Scientist: The target is a DOPA 4,5-dioxygenase family protein from Pseudomonadota: MPRRPENIYPRYHAHVYFGPATVEQARALRELAMVELASAASIGRFHEKLVGPHPHWSFQMAFGAESFEQVIGWLETKRAGLDVLVHGETGDDYADHTAHAMWLGNDAPLDLSGFTPKNA

The starting nanobody, numbered sequentially along its chain, is: EVQLVESGGGLVQAGESLRLSCAASGSISDFDFMGWYRQPPGKQREGVAAIPDDDTSVYAESVKGRFAISKANAKNTVYLQMNSLRPEDTAVYYCKVQRDYRNYWGQGTQVTVSS

Modelled complex:
């Protein structure tokens, strides 16, 4: 079972994953977030390409611990089957995408080649 | 370092219209998205309308068909046309922009709709 989101980090990114068959669903979700989560989160660019460690197309939401319950609750209600990576933002990028990674829906293997483990 | 100034608020009767303006201190073509938000008396701030980076306007369900968001890039200004106003639309209205994942808010302008 993928690790479910827990509010134990100071800040978070959520990456909403999608692909060619779900691109319009994801676009609509991002647009809804701009209206419904404006005080709680920053909304990233819509990537119809692979960026960073992500194995799927994605857009990012950034938020702090104070907004965690609001953003995660909203995503659980609105994501409608889209998988979401939720990870801590602790200053250690490798740990943030391994030990601090959490999931709504199915997990996916990340491309970690761009990160250097601090405690390898 | 982005400054926003809202204007156009006031007291109106139910059924009337107002147009809000938000002047930005930088080119609005560089923003991730822009929007209008409101805080009704005793309630949390809520979204009203937004213009994403692809310029497809998005609205809260409660204002669809009555409100219209627009922008004028040459004037660095975002507008909210509010038609068929209701007492429930009474709130402080805030302009927001997001640039490089940072959120900037205006000071707010009061809109009061009398029944």
């Amino acid at each position: 079972m993928p690790r479910r989101p827990e509010n134990i980090y100071p800040r978070y990114h959520a990456h909403v994953y999608f692909g060619p068959a779900t691109v319009e669903q994801a676009r609509a979700l991002r647009e809804l977030a701009m209206v419904e989560l404006a005080s709680a989160a920053s909304i990233g660019r819509f990537h119809e390409k692979l960026v960073g460690p992500h194995p799927h197309w994605s857009f990012q939401m950034a938020f702090g611990a104070e907004s965690f319950e609001q953003v995660i609750g909203w995503l659980e209600t609105k994501r409608a089957g889209l998988d979401v990576l939720v990870h801590g933002e602790t200053g250690d990028d490798y740990a943030d995408h391994t030990a601090h990674a959490m999931w709504l829906g199915n997990d996916a293997p990340l491309d970690l080649s761009g990160f250097t483990p601090k405690n390898a | 370092e982005v400054q926003l100034v809202e204007s156009g608020g006031g007291l109106v009767q139910a059924g009337e219209s107002l147009r809000l303006s938000c002047a930005a201190s930088g080119s609005i073509s560089d923003f991730d998205f822009m929007g209008w938000y409101r805080q009704p008396p005793g309630k949390q701030r809520e979204g009203v309308a937004a213009i994403p980076d692809d310029d497809t306007s998005v609205y809260a369900e409660s204002v669809k068909g009555r409100f219209a968001i627009s922008k004028a890039n040459a004037k660095n200004t975002v507008y909210l046309q509010m038609n068929s106003l209701r007492p429930e639309d009474t709130a402080v209205y805030y302009c927001k922009v997001q640039r490089d994942y940072r959120n900037y808010w205006g000071q707010g302008t009061q809109v009061t709709v009398s029944s």

Colleague: All structures and effects on binding here are computed predictions, not measurements.

Scientist: The first trial changes binder Asp53 to Gly, Gln98 to Lys and Tyr101 to Lys. Asp53 salt-bridges target Arg30, Gln98 contacts target Ser42 and Ile43, and Tyr101 meets target Ser42, Gly44 and Gln60. Does the variant retain, exceed or fall short of the starting binding?

Colleague: It is predicted to fall far short, with no reliable pose. Removing an acid and adding lysines may disfavor a site bearing arginines.

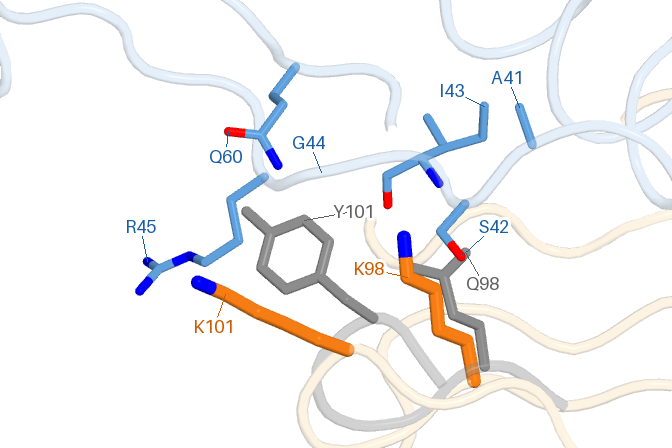
Binder Tyr101 to Lys and Gln98 to Lys, overlaid on the earlier pose near target Ser42 and Ile43, with old side chains gray, new ones orange and target residues blue. These views use one predicted model apiece and draw its polar contacts as dashes; the discussion ignores those that don't recur across predictions.

Scientist: Would Pro52 to Gln, Arg99 to Phe and Tyr101 to Leu be a step backward? In CDR2, Pro52 rests on target Met34. In CDR3, Arg99 has no stable partner and Tyr101 lies along the target's Ser42 loop.

Colleague: No, a predicted step forward, making this the incumbent, the best so far. Gln52 keeps the Met34 contact and hydrogen-bonds to target Arg30, which may offset the loss of binder Asp53's salt bridge. Leu101 keeps the backbone bond to target Ser42, while Phe99 finds no partner.

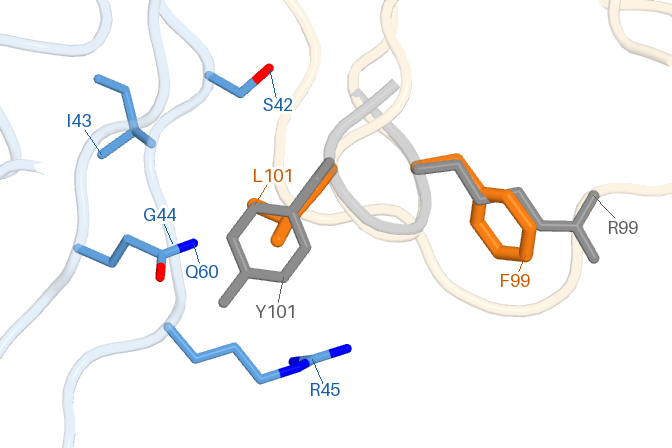
Binder Tyr101 to Leu and Arg99 to Phe near target Ser42 and Gln60.

Scientist: Binder Asp32 salt-bridges target Arg45, while Gln98 and Leu101 hold the target's Ser42 loop. With Asp32 to Gln, Gln98 to Leu and Leu101 to Thr, would binding strengthen?

Colleague: No, it is expected to weaken sharply, and placement becomes uncertain. Losing both an acid and Gln98's hydrogen-bonding side chain could explain that.

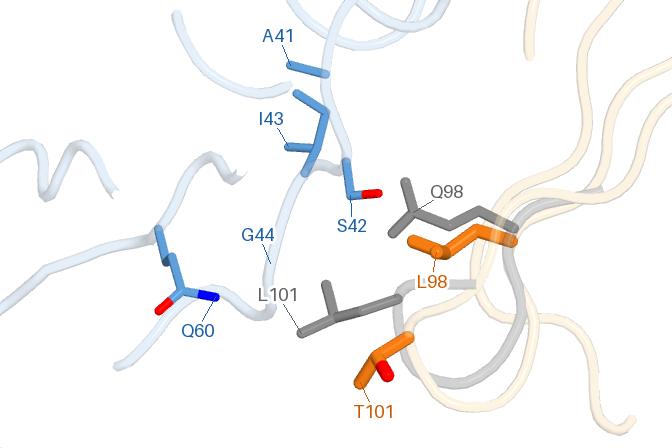
Binder Gln98 to Leu and Leu101 to Thr, overlaid on the earlier pose near target Ser42 and Ile43.

Scientist: Take Asp32 to Pro, Ala50 to Leu and Thr56 to Ile. Asp32 pairs with target Arg45, Ala50 grazes target Met34 and Val35, and Thr56 brushes target Glu31. Is the incumbent's binding retained?

Colleague: The prediction falls far short, without a dependable pose. Proline removes the charge and may distort CDR1, though the three effects can't be separated.

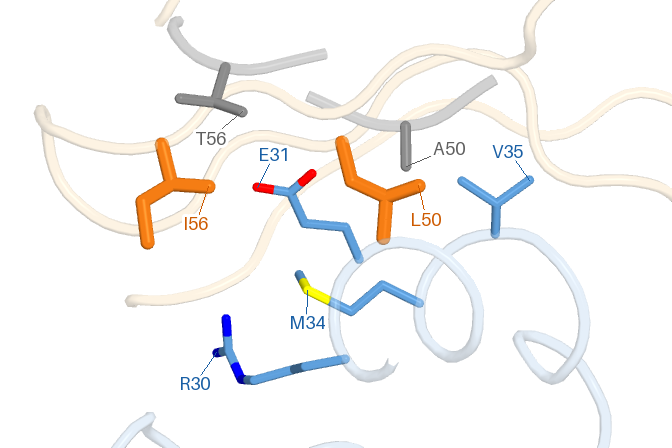
Binder Ala50 to Leu and Thr56 to Ile near target Glu31, Met34 and Val35.

Scientist: Would Gln52 to Leu, Asp55 to Gly and Asn103 to Gly set the binder back? Gln52 hydrogen-bonds to target Arg30 and Asn103 to target Ser42, while Asp55 has no lasting contact.

Colleague: Yes, predicted binding worsens greatly, and no convincing pose emerges. Neither leucine nor glycine can supply those side-chain hydrogen bonds, which may be why.

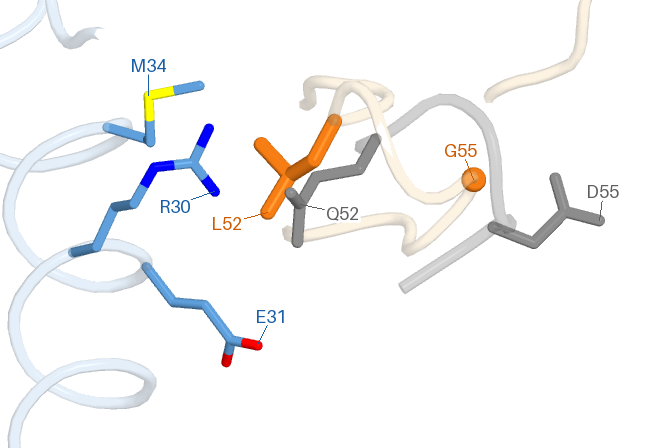
Binder Gln52 to Leu and Asp55 to Gly near target Arg30 and Met34.

Scientist: Binder Phe33 sits against target Met34, Ala38 and Ile43, Val58 against target Glu31 and Val35, and Asp32 beside target Arg45. Would Asp32 to Ser, Phe33 to Tyr and Val58 to Glu tighten binding?

Colleague: No, modelled binding is much weaker and the pose unreliable. Glu58 could repel target Glu31, and tyrosine's hydroxyl may suit the nonpolar patch poorly.

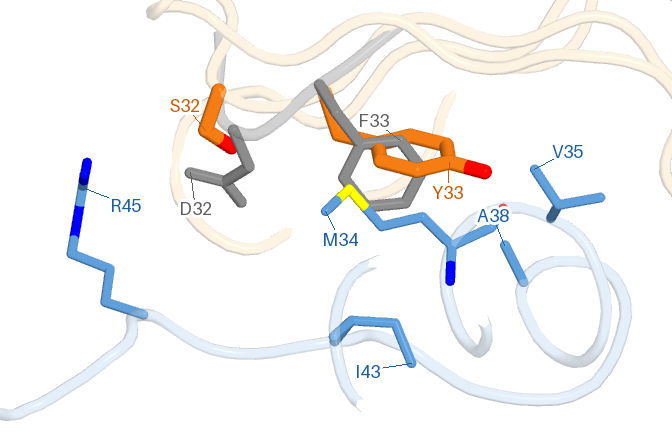
Binder Phe33 to Tyr and Asp32 to Ser, overlaid on the earlier pose near target Met34, Ile43 and Arg45.

Scientist: Consider Asp30 to Gly, Ala50 to Leu and Arg102 to Asp. Only Ala50 has a contact, lightly, with target Met34 and Val35. How does this compare with the incumbent?

Colleague: It exceeds it in predicted binding and takes its place. The pose shifts. Leu50 nestles against target Met34, Gly30's backbone bonds to target Arg45, and Asp102 has no steady partner. Binder Gly47 gains a backbone bond to target Val35, and binder Asp32 a salt bridge to target Arg30, though some target Ala38 contacts go. Leucine plausibly fills space alanine left, but it also appeared in a losing variant, so its companions matter.

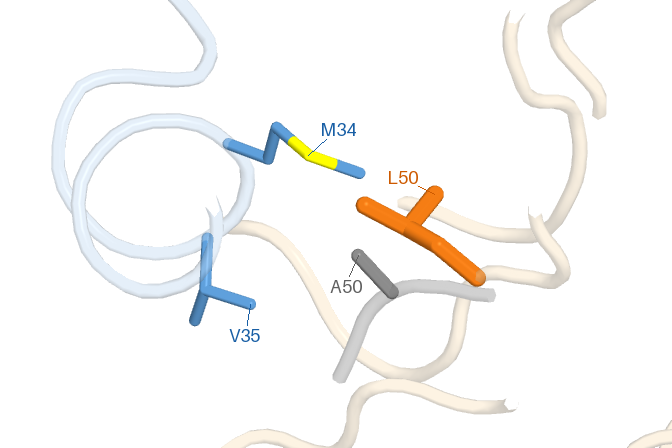
Binder Ala50 to Leu beside target Met34 and Val35.

Scientist: Would Gly30 to Ala, Phe31 to Tyr and Asn103 to Ser be a step backward? Gly30 bonds to target Arg45, Phe31 skims it, and Asn103 bonds to target Ser42.

Colleague: No, a computed step forward, and all three carry on in the new incumbent. The new residues make little or no contact, so the gain may be indirect. Binder Asp32 trades its salt bridge from target Arg30 to Arg45, binder Gln98 switches its hydrogen bond from target Ile43 to Ser42, and binder Leu101 reaches target His13.

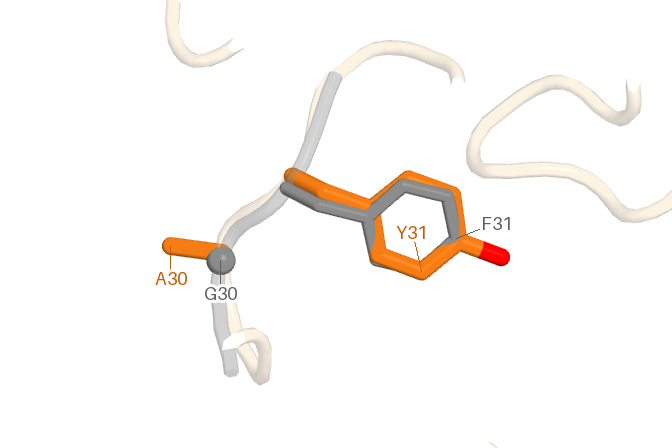
Binder Gly30 to Ala and Phe31 to Tyr, with no target residue close enough to draw.

Scientist: Binder Ala30 grazes target Arg45, Leu50 meets target Met34, and Val58 meets target Glu31. With Ala30 to Asn, Leu50 to Phe and Val58 to Ala, would binding strengthen?

Colleague: No, it is predicted to weaken greatly. Asn30's backbone bonds to target Arg45 and Phe50 reaches target Val35, but Ala58 makes only faint contact. Binder framework residues Tyr37, Gln44 and Gly47 lose hydrogen bonds to target Met34, Gln70 and Val35, respectively. Perhaps the ring pushes the framework away.

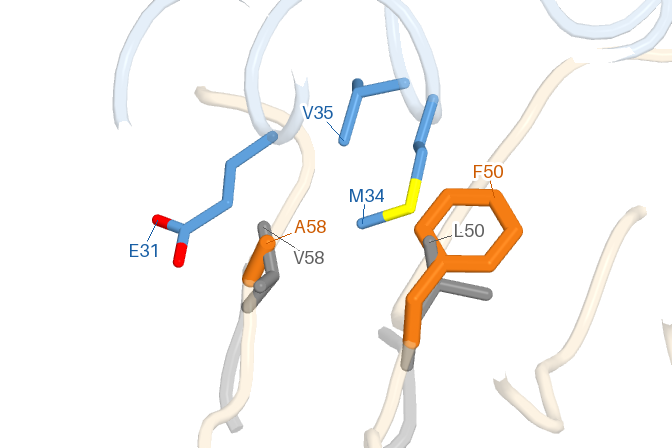
Binder Leu50 to Phe and Val58 to Ala near target Glu31, Met34 and Val35.

Scientist: Next come Phe33 to Glu, Leu50 to Val and Asp100 to Met. Phe33 and Leu50 cover target Met34, and Asp100 bonds to target Arg45's backbone. Does binding match the incumbent's?

Colleague: It falls far short in the prediction, with no trustworthy pose. Putting a charge against a greasy patch is probably costly.

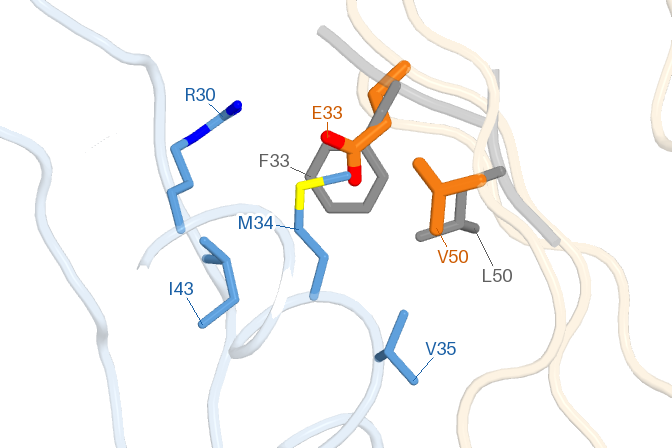
Binder Phe33 to Glu and Leu50 to Val, overlaid on the earlier pose near target Met34 and Ile43.

Scientist: Would Asp32 to Ser, Phe33 to Leu and Leu101 to Phe lose ground? Asp32 pairs with target Arg45, Phe33 spans target Met34 and Ile43, and Leu101 contacts target His13, Ser42, Gln60 and Ala62.

Colleague: Yes, expected binding worsens greatly. Ser32 only brushes Arg45, Leu33 misses Ile43, and Phe101 leaves His13 and Ala62 for target Gly44. Binder Asp53 picks up Arg45, but apparently cannot compensate for the poorer fit.

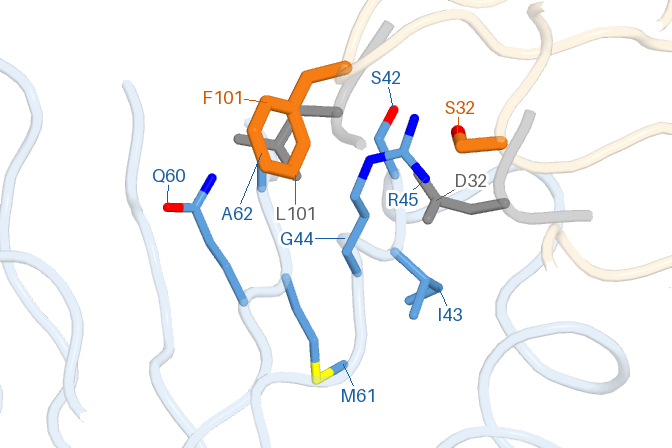
Binder Leu101 to Phe and Asp32 to Ser near target Ser42, Arg45 and Gln60.

Scientist: Binder Asp32 and Asp100 both hold target Arg45, and Leu50 lies on target Met34. Would Asp32 to Phe, Leu50 to Phe and Asp100 to Glu strengthen binding?

Colleague: No, it is predicted to weaken sharply, although Glu100 salt-bridges Arg45 and Phe32 leans on it. Phe50 again reaches target Val35, and binder Tyr37 and Gln44 again lose their hydrogen bonds, supporting the idea of crowding.

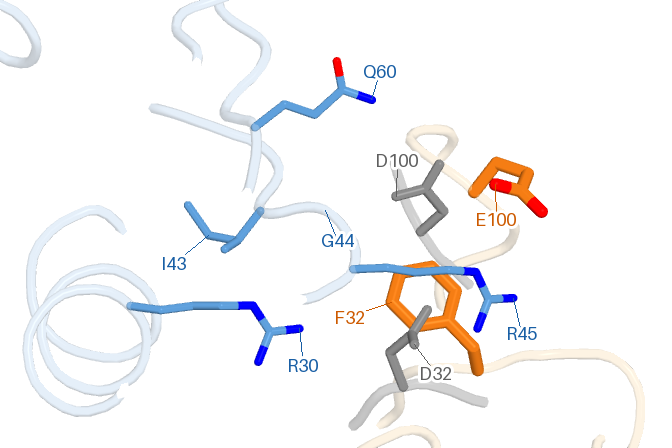
Binder Asp32 to Phe and Asp100 to Glu near target Gly44 and Arg45.

Scientist: Take Asp100 to Tyr, Leu101 to Asn and Ser103 to His. Asp100 bonds to target Arg45, Leu101 reaches the target's strands, and Ser103 skims target Ser42. Is binding retained?

Colleague: Modelled binding falls far short. His103 gains a bond to Ser42, but Tyr100 contacts Arg45 without one, and Asn101 has no stable partner. Losing leucine's nonpolar bulk probably contributes.

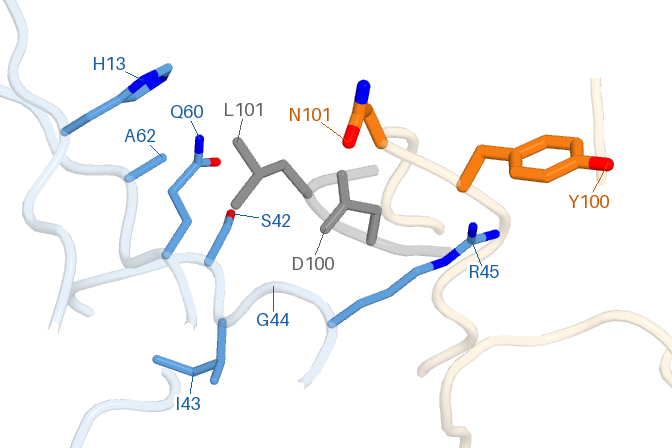
Binder Leu101 to Asn and Asp100 to Tyr near target His13, Ser42 and Arg45.

Scientist: Would Phe33 to Trp, Leu50 to Met and Val58 to Leu be a step backward? The originals line the target helix at Glu31 and Met34, with Phe33 also reaching target Ile43.

Colleague: Yes, a large predicted one. All three contact Met34, but Trp33 trades Ile43 for target Ala38, and binder Gln44 and Asp100 lose hydrogen bonds. The longer or bulkier side chains may displace the binder.

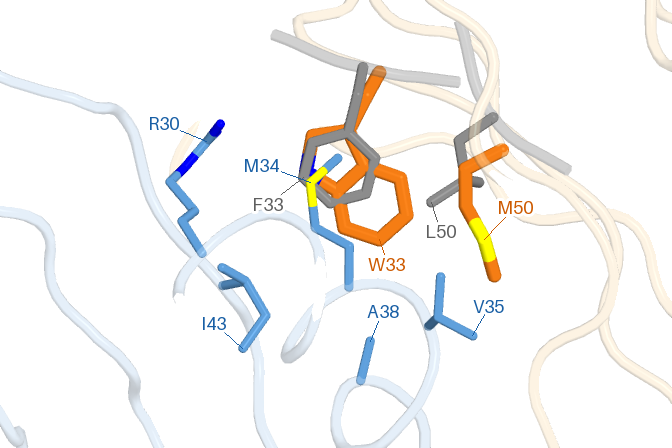
Binder Phe33 to Trp and Leu50 to Met near target Met34, Ala38 and Ile43.

Scientist: Binder Ser29 and Asp55 have no regular partners, while Phe33 spans target Met34 and Ile43. With Ser29 to Ala, Phe33 to Trp and Asp55 to Gly, would binding strengthen?

Colleague: No, it is expected to weaken. Ala29 and Gly55 stay unengaged, Trp33 keeps only Met34, and binder Gln44 and Asp100 again lose their bonds. That makes tryptophan the likeliest cause.

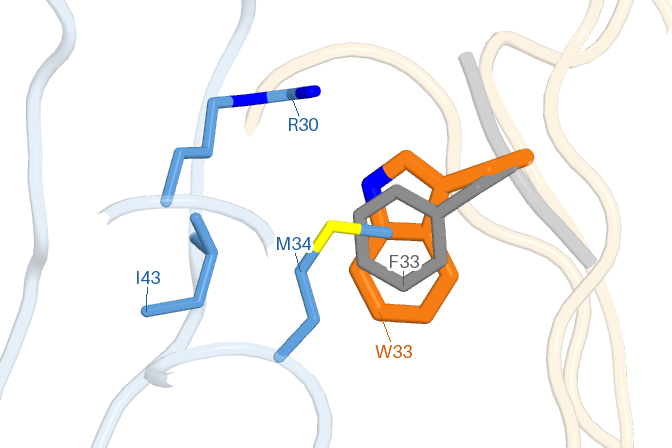
Binder Phe33 to Trp near target Met34 and Ile43.

Scientist: How do Phe33 to Val, Val58 to Pro and Asp102 to Thr compare with the incumbent? Phe33 covers target Met34 and Ile43, Val58 meets target Glu31, and Asp102 brushes target Ser42.

Colleague: They fall far short in predicted binding. Pro58 keeps Glu31, but Thr102 loses touch and Val33 misses Ile43, presumably being too short. Binder Tyr37 also loses its hydrogen bond.

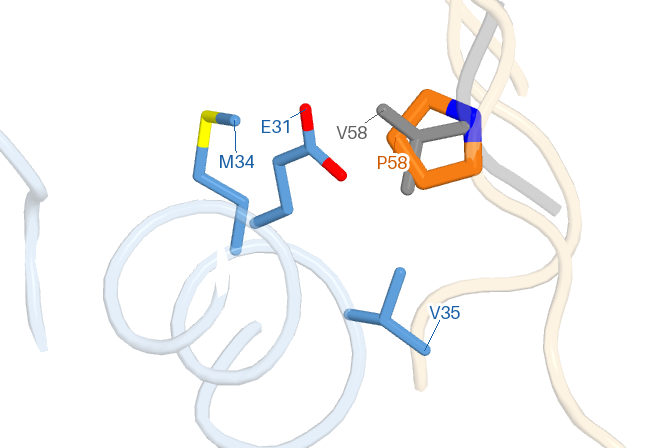
Binder Val58 to Pro near target Glu31, Met34 and Val35.

Scientist: Would Phe33 to Tyr, Val58 to Arg and Leu101 to Asn set things back? The originals contact target Met34, Glu31 and Ser42, respectively, among others.

Colleague: Yes, computed binding worsens greatly, with no settled pose. Making three nonpolar contacts more polar probably outweighs any attraction between Arg58 and target Glu31.

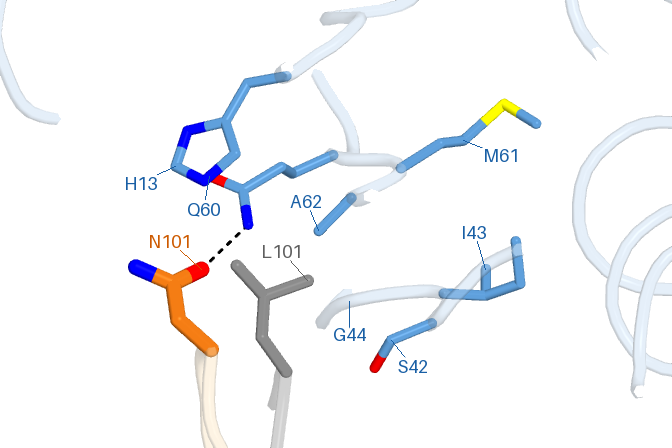
Binder Leu101 to Asn near target His13, Ser42 and Ala62.

Scientist: Which design is best overall?

Colleague: The eighth trial's, with a confidently modelled interface and far better predicted binding than the start. It carries Asp30 to Ala, Phe31 to Tyr, Ala50 to Leu, Pro52 to Gln, Arg99 to Phe, Tyr101 to Leu, Arg102 to Asp and Asn103 to Ser: EVQLVESGGGLVQAGESLRLSCAASGSISAYDFMGWYRQPPGKQREGVALIQDDDTSVYAESVKGRFAISKANAKNTVYLQMNSLRPEDTAVYYCKVQFDLDSYWGQGTQVTVSS

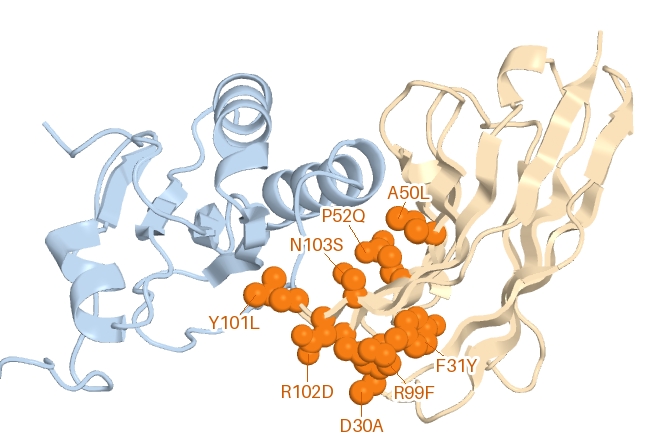
The final complex, with the target pale blue, the binder pale orange and side chains that differ from the start as orange spheres.

Scientist: What does this target want from a binder?

Colleague: The predictions favor closely fitted nonpolar side chains: binder Phe33 across target Met34 and Ile43, Leu50 on target Met34, Val58 beside target Glu31, and Leu101 against target His13, Gln60 and Ala62. Around them, they favor binder Asp32 and Asp100 at target Arg45, Gln52 hydrogen-bonding to target Arg30 and Glu31, and Gln98 to target Ser42, with the framework bonds of binder Tyr37, Gln44 and Gly47 intact.

They disfavor replacing binder Phe33 or Asp32, a ring at binder position 50, charge at 58 and polar side chains at 101. Since substitutions always come in groups, each preference is an inference.